Side-chain replacements in an antibody Fv designed against a bacterial DUF721 domain-containing protein

The target, a bacterial DUF721 domain-containing protein, was represented by the sequence: MKLNQQLNLKEVLLAALKSKLNSSDYCALLLYEKWESICGKEISEKTKPKSLYKNVLTVSVENPVLIFELGFIKNEFITKINEFFSSEINGLHLDKTIKIKNIRFVNK

The starting Fv had these heavy and light variable domains: VH: EVQLVESGGGLVQPGGSLRLSCAASGFIFSDYSMHWVRQAPGKGLEWVAYISGNGGTTYYADSVKGRFTISADTSKNTAYLQMNSLRAEDTAVYYCAREILGNRNLGFAYWGQGTLVTVSS VL: DIQMTQSPSSLSASVGDRVTITCRASQSIGNKLAWYQQKPGKAPKLLIYSATYLLSGVPSRFSGSRSGTDFTLTISSLQPEDFATYYCQQYKTKPLTFGQGTKVEIK

Folding the sequences together gives this model.
Amino acid sequence: MKLNQQLNLKEVLLAALKSKLNSSDYCALLLYEKWESICGKEISEKTKPKSLYKNVLTVSVENPVLIFELGFIKNEFITKINEFFSSEINGLHLDKTIKIKNIRFVNK
Amino acid sequence: EVQLVESGGGLVQPGGSLRLSCAASGFIFSDYSMHWVRQAPGKGLEWVAYISGNGGTTYYADSVKGRFTISADTSKNTAYLQMNSLRAEDTAVYYCAREILGNRNLGFAYWGQGTLVTVSS
Amino acid sequence: DIQMTQSPSSLSASVGDRVTITCRASQSIGNKLAWYQQKPGKAPKLLIYSATYLLSGVPSRFSGSRSGTDFTLTISSLQPEDFATYYCQQYKTKPLTFGQGTKVEIK
Repeated sequence: MKLNQQLNLKEVLLAALKSKLNSSDYCALLLYEKWESICGKEISEKTKPKSLYKNVLTVSVENPVLIFELGFIKNEFITKINEFFSSEINGLHLDKTIKIKNIRFVNK
Repeated sequence: EVQLVESGGGLVQPGGSLRLSCAASGFIFSDYSMHWVRQAPGKGLEWVAYISGNGGTTYYADSVKGRFTISADTSKNTAYLQMNSLRAEDTAVYYCAREILGNRNLGFAYWGQGTLVTVSS
Repeated sequence: DIQMTQSPSSLSASVGDRVTITCRASQSIGNKLAWYQQKPGKAPKLLIYSATYLLSGVPSRFSGSRSGTDFTLTISSLQPEDFATYYCQQYKTKPLTFGQGTKVEIK
């Protein structure tokens, strides 16, 4: 009962936020909610999507060494994030194709 | 930056022993698995051995099992390959290698420059 | 053990050519495949992991693909710095295994 109500309320909140946020802020929110499923547990525990501006995603990272390693595999994340956005169009959470061109990894 | 530096190669007679070292820097050593890969002159790459970051799990290629022992000293950020009962076919350049992101093997992005082991009478 | 059969063993090509190298796994490895480039006297350099993902900093003329247990490395327009030996490597299960290599030579 309570768990099902929480899931329903989360979906209602997301729909309300879709109508009230600009496209970039809503996309950043969707990424935040699904971050572990996009990048895996190990990476999601040490990183957070912060903002999306002009097709560039800013991601905060726990320490400087990890910034370099994540930069090394940046193309994987760009692909996965864009696949996620494409699937959210099919899931009716997005009205238009949204793609990122790049990721900036920043400390904290 | 991640660096791996092998040492300890040289000329040794068949049946002899040699210990290779892989000095590591630029990452938390115990978070990553370490591998040894060798390449005989003019030949392809052959994976040799693996040790987990916590030192609890090792694996060996069948060609070296029982003769080689991989180990690590976390306090020195160094992995070792103890090679006993060496044979002519063990002649190779030996590389240490580390994968991208320690809990996933995504291929070896970091390699040392290699150390030559020659087993000859 | 999983054997990786790589073909061709060598090829000759000119600058600007499209080059294709294939690698077949003896059993399913999913996408757990990497491609390496090695120049004489140097350690191998990782180009592609998970069959298709290009490491950042690797030129976009390199690409990887998978069809079942068949994997392909493609160089769309060969450059002078691409003359090297290429290896595939499975990392699904230990022992980790490499293909025998493909030497790409100037024609």

The site was largely helical, comprising target residues between V65 and K80 and a second stretch around E42. In the starting model, heavy CDR-H3 and the region around light CDR-L2 covered target F72 and I73, while heavy R98 and R104 formed salt bridges with target E69 and E76, respectively. All structures and outcomes described here are computed predictions, and none was tested by experiment. Residues are numbered sequentially along each chain, and each round modified the best design so far, termed the baseline.

Round 1 introduced heavy L101Y+Y110W, where the leucine had rested against target I73 and the tyrosine against target F72. The predicted effect on binding was favorable, and the pair entered the baseline. Heavy Y101 now lay against target L66, E69 and L70, and heavy W110 spanned target F68 and F72. The broader packing probably outweighed two lost hydrogen bonds, from heavy Y32 to target E69 and from heavy N103 to target E42, although neither replacement could be credited alone.

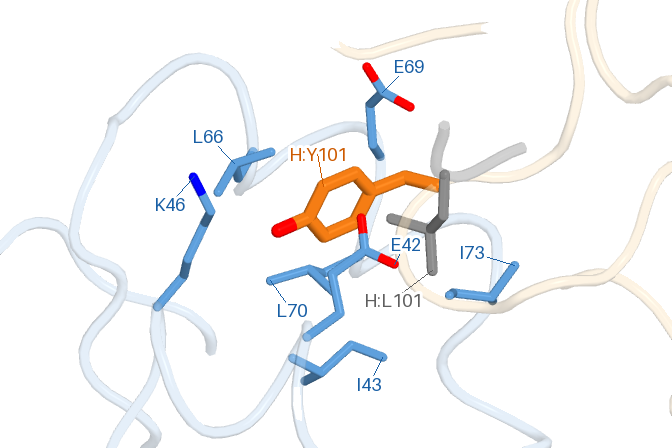
Heavy L101Y near target L66, E69, L70 and I73, with the old side chain in gray, the new one in orange and target residues in blue. In every panel, a dashed line is a polar contact in that particular model; only those that persist from model to model count as bonds in the text.

Round 2 made light L54F, at a residue whose backbone was hydrogen-bonded to target N75. The variant's predicted affinity was roughly maintained, and the baseline was kept. Phenylalanine made the same bond and added nothing, as might be expected where the contact runs through the main chain.

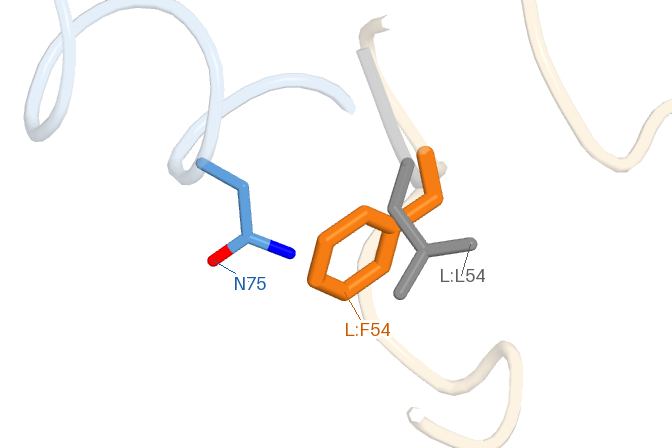
Light L54F beside target N75.

Round 3 combined heavy Y101W+G102N. The tyrosine had packed against target L66, E69 and L70, while the glycine only grazed target E42. This binder was predicted to underperform the baseline and was dropped. Tryptophan kept the packing, extended it to target E42 and I43, and hydrogen-bonded to the former. The asparagine remained marginal, and heavy Y32 regained its bond to target E69. These added contacts did not explain the decline.

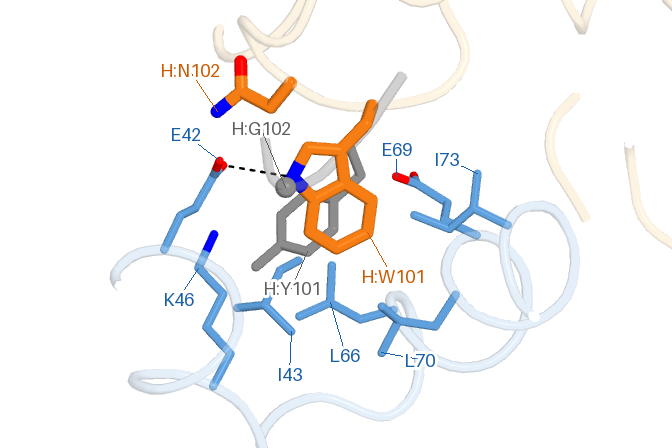
Heavy Y101W+G102N with target E42, I43, L66, E69 and L70.

Round 4 tested heavy F27L in CDR-H1, where phenylalanine brushed target V65 and E69. Relative to the baseline, the replacement made the modelled interaction weaker and was discarded. Leucine retained only a faint contact with target V65. With so little direct contact at stake, the ring may have mattered more for supporting its own loop.

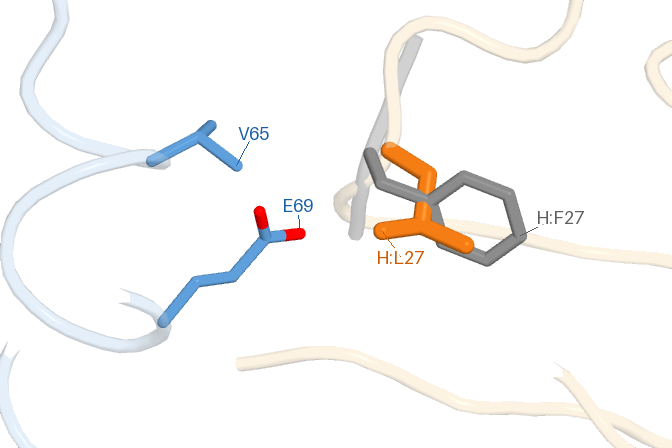
Heavy F27L near target V65 and E69.

Round 5 paired heavy Y32R + light Y91S. The heavy tyrosine lay at the fringe of target L66 and E69, and the light one, in CDR-L3, had no persistent target contact. The computed effect on binding was neutral, and neither replacement was adopted in this round. Neither new side chain engaged the target steadily. Elsewhere, heavy V2 met target F68 and heavy Y101 met target E42, with no evident net benefit.

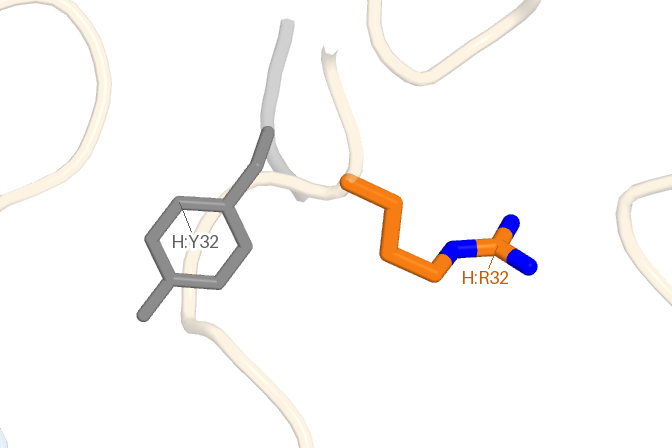
Heavy Y32R, with the old binder laid onto the new pose and no target residue near enough to be drawn.

Round 6 introduced heavy A109L, at a CDR-H3 alanine lying against target F72. The variant's predicted affinity increased, and it became the baseline. Leucine contacted the same ring, and heavy Y101 gained packing against target E42. A somewhat larger aliphatic side chain probably filled the space beside the phenylalanine more completely.

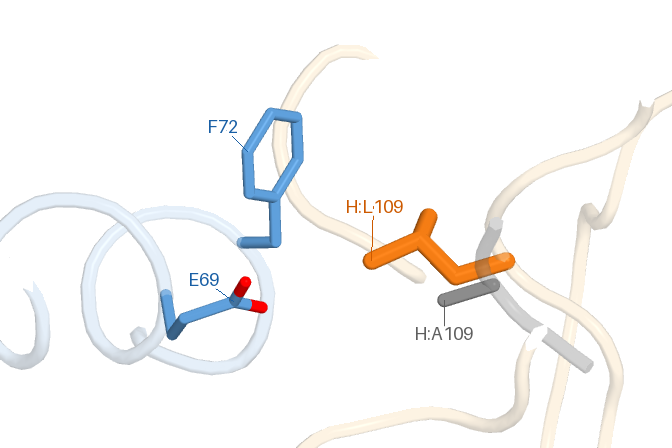
Heavy A109L with target E69 and F72.

Round 7 made heavy F27S, at a phenylalanine that had no lasting target contact in this baseline. The binder was predicted to underperform the baseline by a wide margin and was rejected. Serine only skimmed target V65 and E69, while heavy Y101 lost its packing against target E42 and I43 and gained a hydrogen bond to target K46. Together with round 4, this suggested a structural role for the ring, which leucine filled poorly and a small polar residue more poorly still.

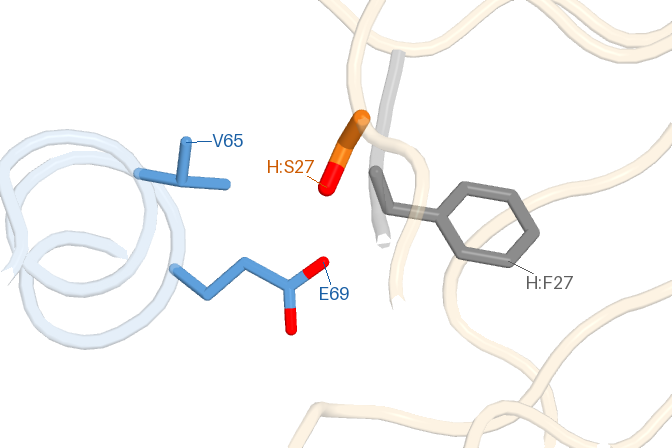
Heavy F27S near target V65 and E69.

Round 8 combined heavy R104I + light Y53I. The arginine had touched target I43 and formed a salt bridge with target E76, though close to the like charge of target K80. The tyrosine had covered target E76 and T79. Relative to the baseline, the pair made the predicted interaction much weaker and was not kept. No reliable binding pose emerged, so new contacts could not be read. Loss of the charge pair, the aromatic packing or both may have been responsible.

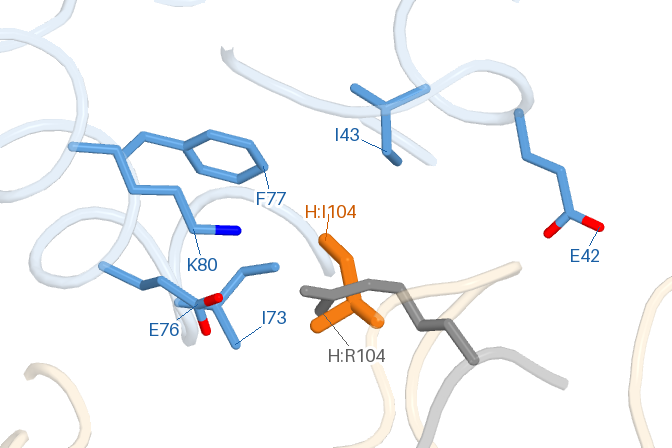
Heavy R104I with target E42, I43, E76 and K80.

Round 9 introduced heavy L109F + light L55Y, at two leucines that both rested on target F72. The predicted effect on binding was strongly detrimental, and both leucines were retained. Both new rings still touched target F72, and light Y55 also reached target I73. Heavy I100 gained packing against target E69 and F72, and heavy W110 a hydrogen bond to target E69. Crowding around the phenylalanine was possible, but the contacts themselves did not account for the loss.

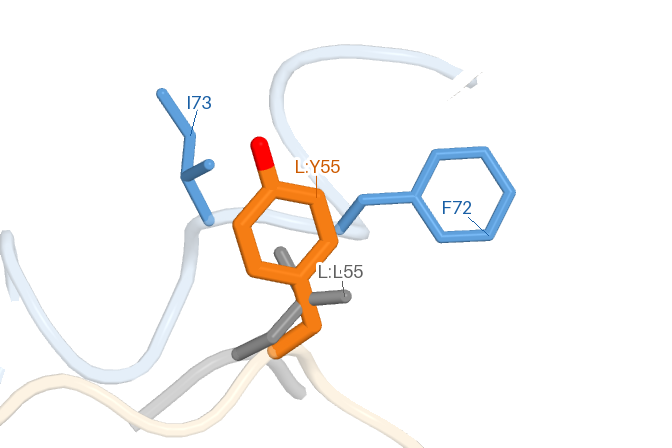
Light L55Y beside target F72 and I73.

Round 10 tested heavy L109H alone, again changing a leucine that contacted target F72. The variant's predicted affinity decreased sharply, and the baseline stood. Histidine still met the ring, while heavy Y101 lost its packing against target E42. A flat, polar imidazole is costly to bury without hydrogen-bond partners and probably suited this nonpolar spot much less than leucine.

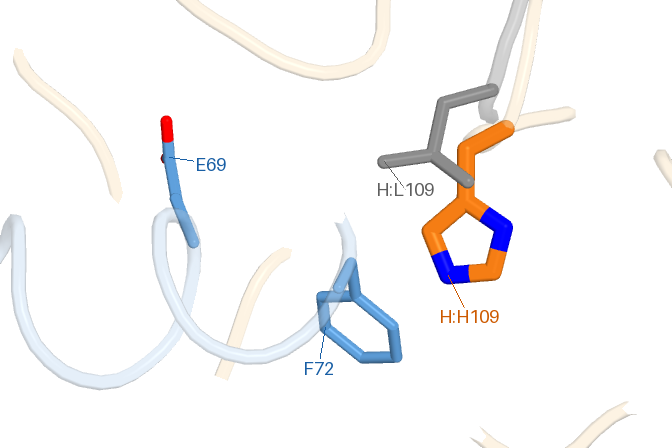
Heavy L109H with target E69 and F72.

Round 11 made light Y49R+L55F. The framework tyrosine had packed against target I73 and E76 and hydrogen-bonded to the latter, and the leucine had touched target F72. The binder was predicted to fall far short of the baseline and was set aside. It could not be placed on the target with confidence. Arginine might in principle have paired with the glutamate, but losing the tyrosine, adding bulk beside target F72, or both apparently counted for more.

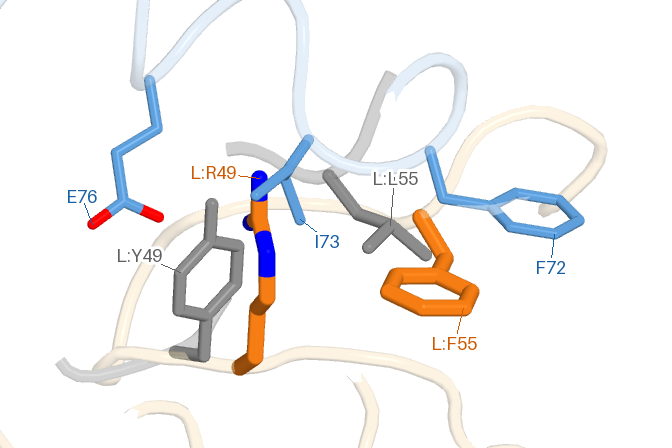
Light Y49R+L55F with target F72, I73 and E76.

Round 12 introduced heavy R104F, removing the arginine that touched target I43 and paired with target E76. Relative to the baseline, this made the modelled interaction far weaker, and arginine was kept. No dependable pose was obtained. The single replacement suggested that hydrophobic bulk could not substitute for a positive charge near the target's glutamates, a reading consistent with round 8.

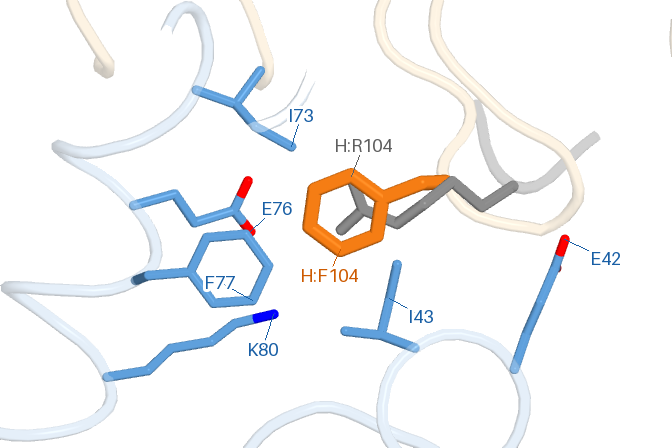
Heavy R104F with target E42, I43, E76 and K80.

Round 13 combined light Y53G+L54F. The tyrosine had lain over target E76 and T79, and the leucine's backbone had bonded to target N75. The computed effect on binding was severely detrimental, and the pair was discarded. The pose was too uncertain to assign contacts. Because light L54F alone had been neutral on an earlier baseline, removal of the tyrosine side chain was the likelier cause, through lost packing or a more flexible loop.

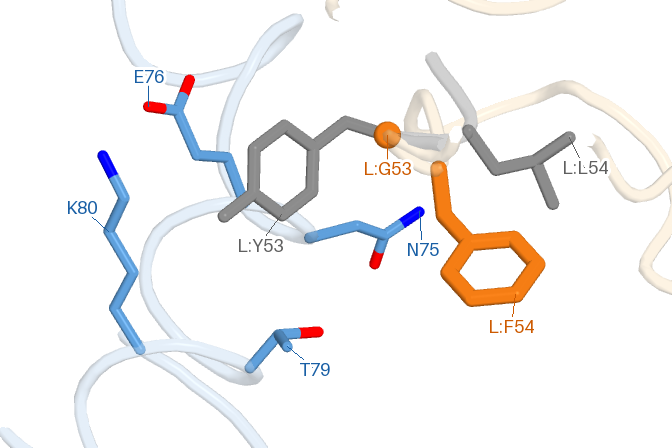
Light Y53G+L54F, with the variant laid onto the earlier design's pose, near target N75, E76, T79 and K80.

Round 14 made heavy L109G, deleting a side chain that sat against target F72. The variant's predicted affinity decreased, and leucine stayed. Glycine made no stable target contact, and heavy Y101 exchanged its packing on target E42 for target L70 and I73. The preference for leucine over alanine, glycine and histidine implied that this position needed both volume and nonpolar character.

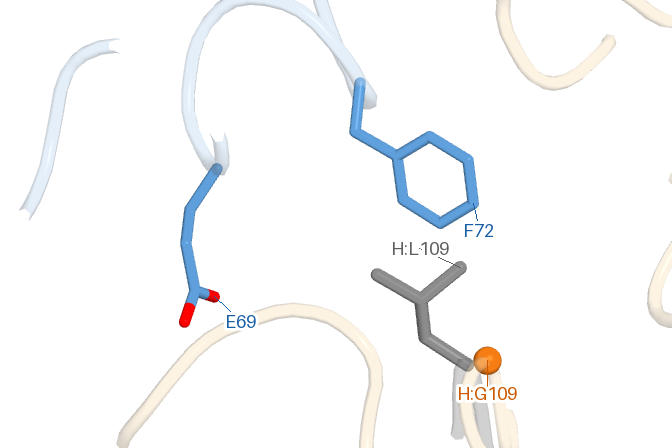
Heavy L109G with target E69 and F72.

Round 15 paired heavy N103R + light Y91S. The asparagine made only glancing contact with target E42, and the tyrosine had no steady partner on the target. The binder was predicted to outperform the baseline, and both replacements were carried forward. Heavy R103 packed against target E76, formed a salt bridge with it and hydrogen-bonded to the backbone of target C39, despite lying near target K80. Heavy R104 moved its salt bridge from target E76 to E42, and heavy W110 gained a hydrogen bond to target E69. Giving each of the two glutamates an arginine plausibly explained the gain. Light S91 remained out of steady contact, but an indirect contribution could not be excluded.

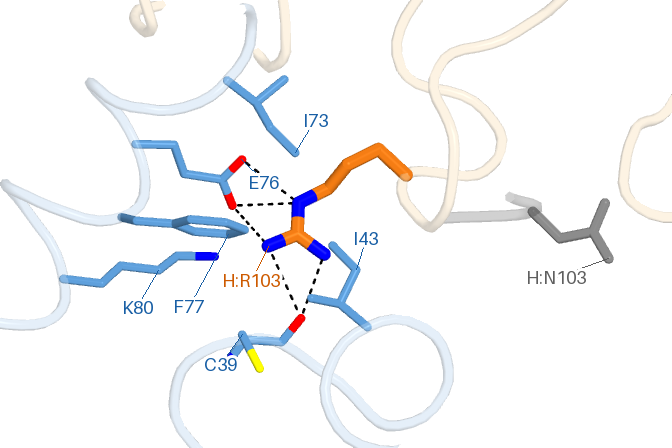
Heavy N103R, with the old binder laid onto the new pose, near target C39, E76 and K80.

Round 16 introduced heavy Y101R + light S56P. The tyrosine had packed against target I43, L66 and E69, with hydrogen bonds to target E42 and E69. The serine had touched target F72 and bonded to the backbone of target G71 and F72. Relative to the baseline, the pair made the predicted interaction much weaker and was rejected. No trustworthy pose was found. Proline lacks the amide hydrogen needed to donate a backbone bond, and arginine may have suited the tyrosine's partly nonpolar surroundings poorly, but the two effects could not be separated.

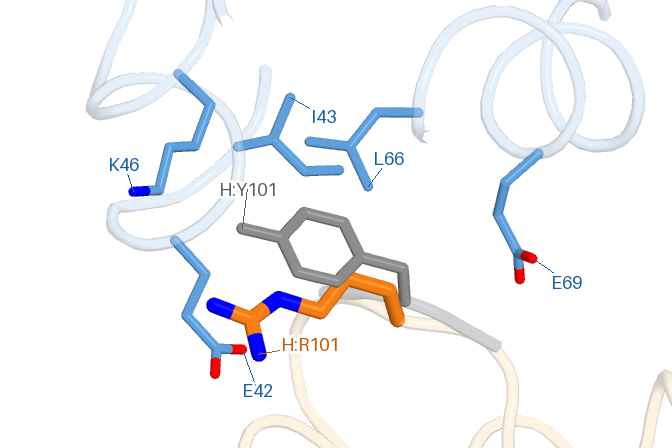
Heavy Y101R, with the variant laid onto the earlier design's pose, near target E42, I43, K46, L66 and E69.

Round 17 tested light S56G, at the same serine bonded to target G71 and F72. The predicted effect on binding was neutral, and the baseline was unchanged. Glycine kept only the bond between its backbone and that of target F72. Heavy Y101 gained packing against target L70 but lost its backbone bond to target E69, and heavy I100 lost its packing against target I73. The serine side chain thus appeared dispensable while the main-chain bond remained.

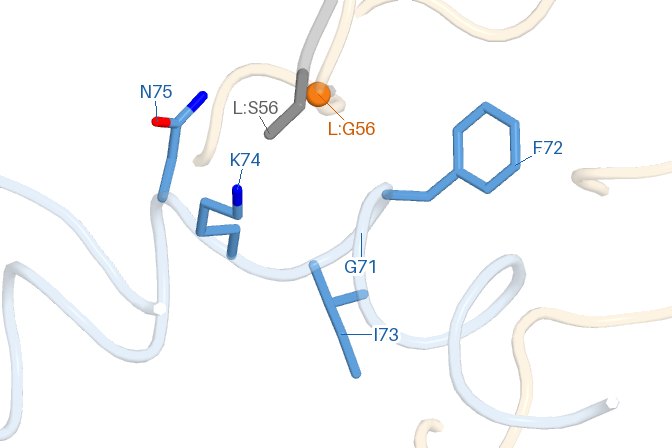
Light S56G beside target G71, F72 and N75.

The best design overall was that of round 15, carrying heavy L101Y+N103R+A109L+Y110W and light Y91S. It was predicted to bind far better than the starting Fv, although confidence in its modelled interface was only moderate.

Its sequences were: VH: EVQLVESGGGLVQPGGSLRLSCAASGFIFSDYSMHWVRQAPGKGLEWVAYISGNGGTTYYADSVKGRFTISADTSKNTAYLQMNSLRAEDTAVYYCAREIYGRRNLGFLWWGQGTLVTVSS VL: DIQMTQSPSSLSASVGDRVTITCRASQSIGNKLAWYQQKPGKAPKLLIYSATYLLSGVPSRFSGSRSGTDFTLTISSLQPEDFATYYCQQSKTKPLTFGQGTKVEIK

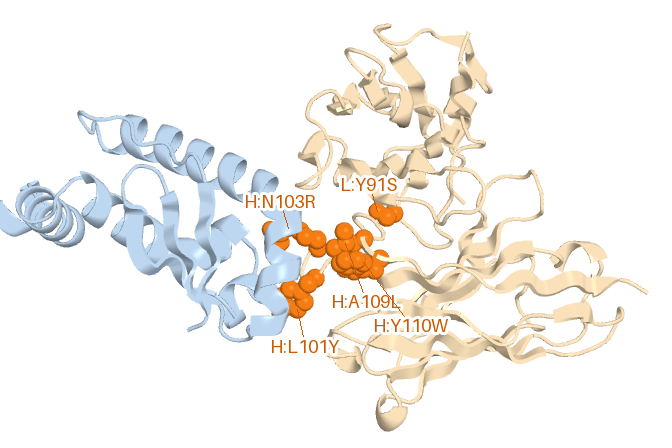
The whole final complex, with the target in pale blue, the binder in pale orange and side chains that differ from the start as orange spheres.

Taken together, the predictions favored a binder that surrounded target F72 with well-fitted nonpolar groups and met the nearby glutamates with arginines. The nonpolar cover came from leucines at heavy 109 and light 55 and a tryptophan at heavy 110, with heavy I100 on target I73 and a tyrosine at heavy 101 against target I43, L66 and E69. Heavy R98, R103 and R104 paired with target E69, E76 and E42, respectively. Tyrosines at light 49 and 53 flanked target E76, although each was only ever changed alongside another residue. Light 54 and 56 seemed to contribute mainly through their backbones.

The predictions disfavored glycine or histidine at heavy 109, a hydrophobic residue in place of heavy R104, and smaller substitutes for heavy F27, despite its marginal contact. On the less certain evidence of paired replacements, they also disfavored aromatic rings at heavy 109 and light 55, tryptophan or arginine at heavy 101, and proline at light 56. Additional contacts alone did not ensure better predicted binding, which appeared to depend on matching size and charge to each position.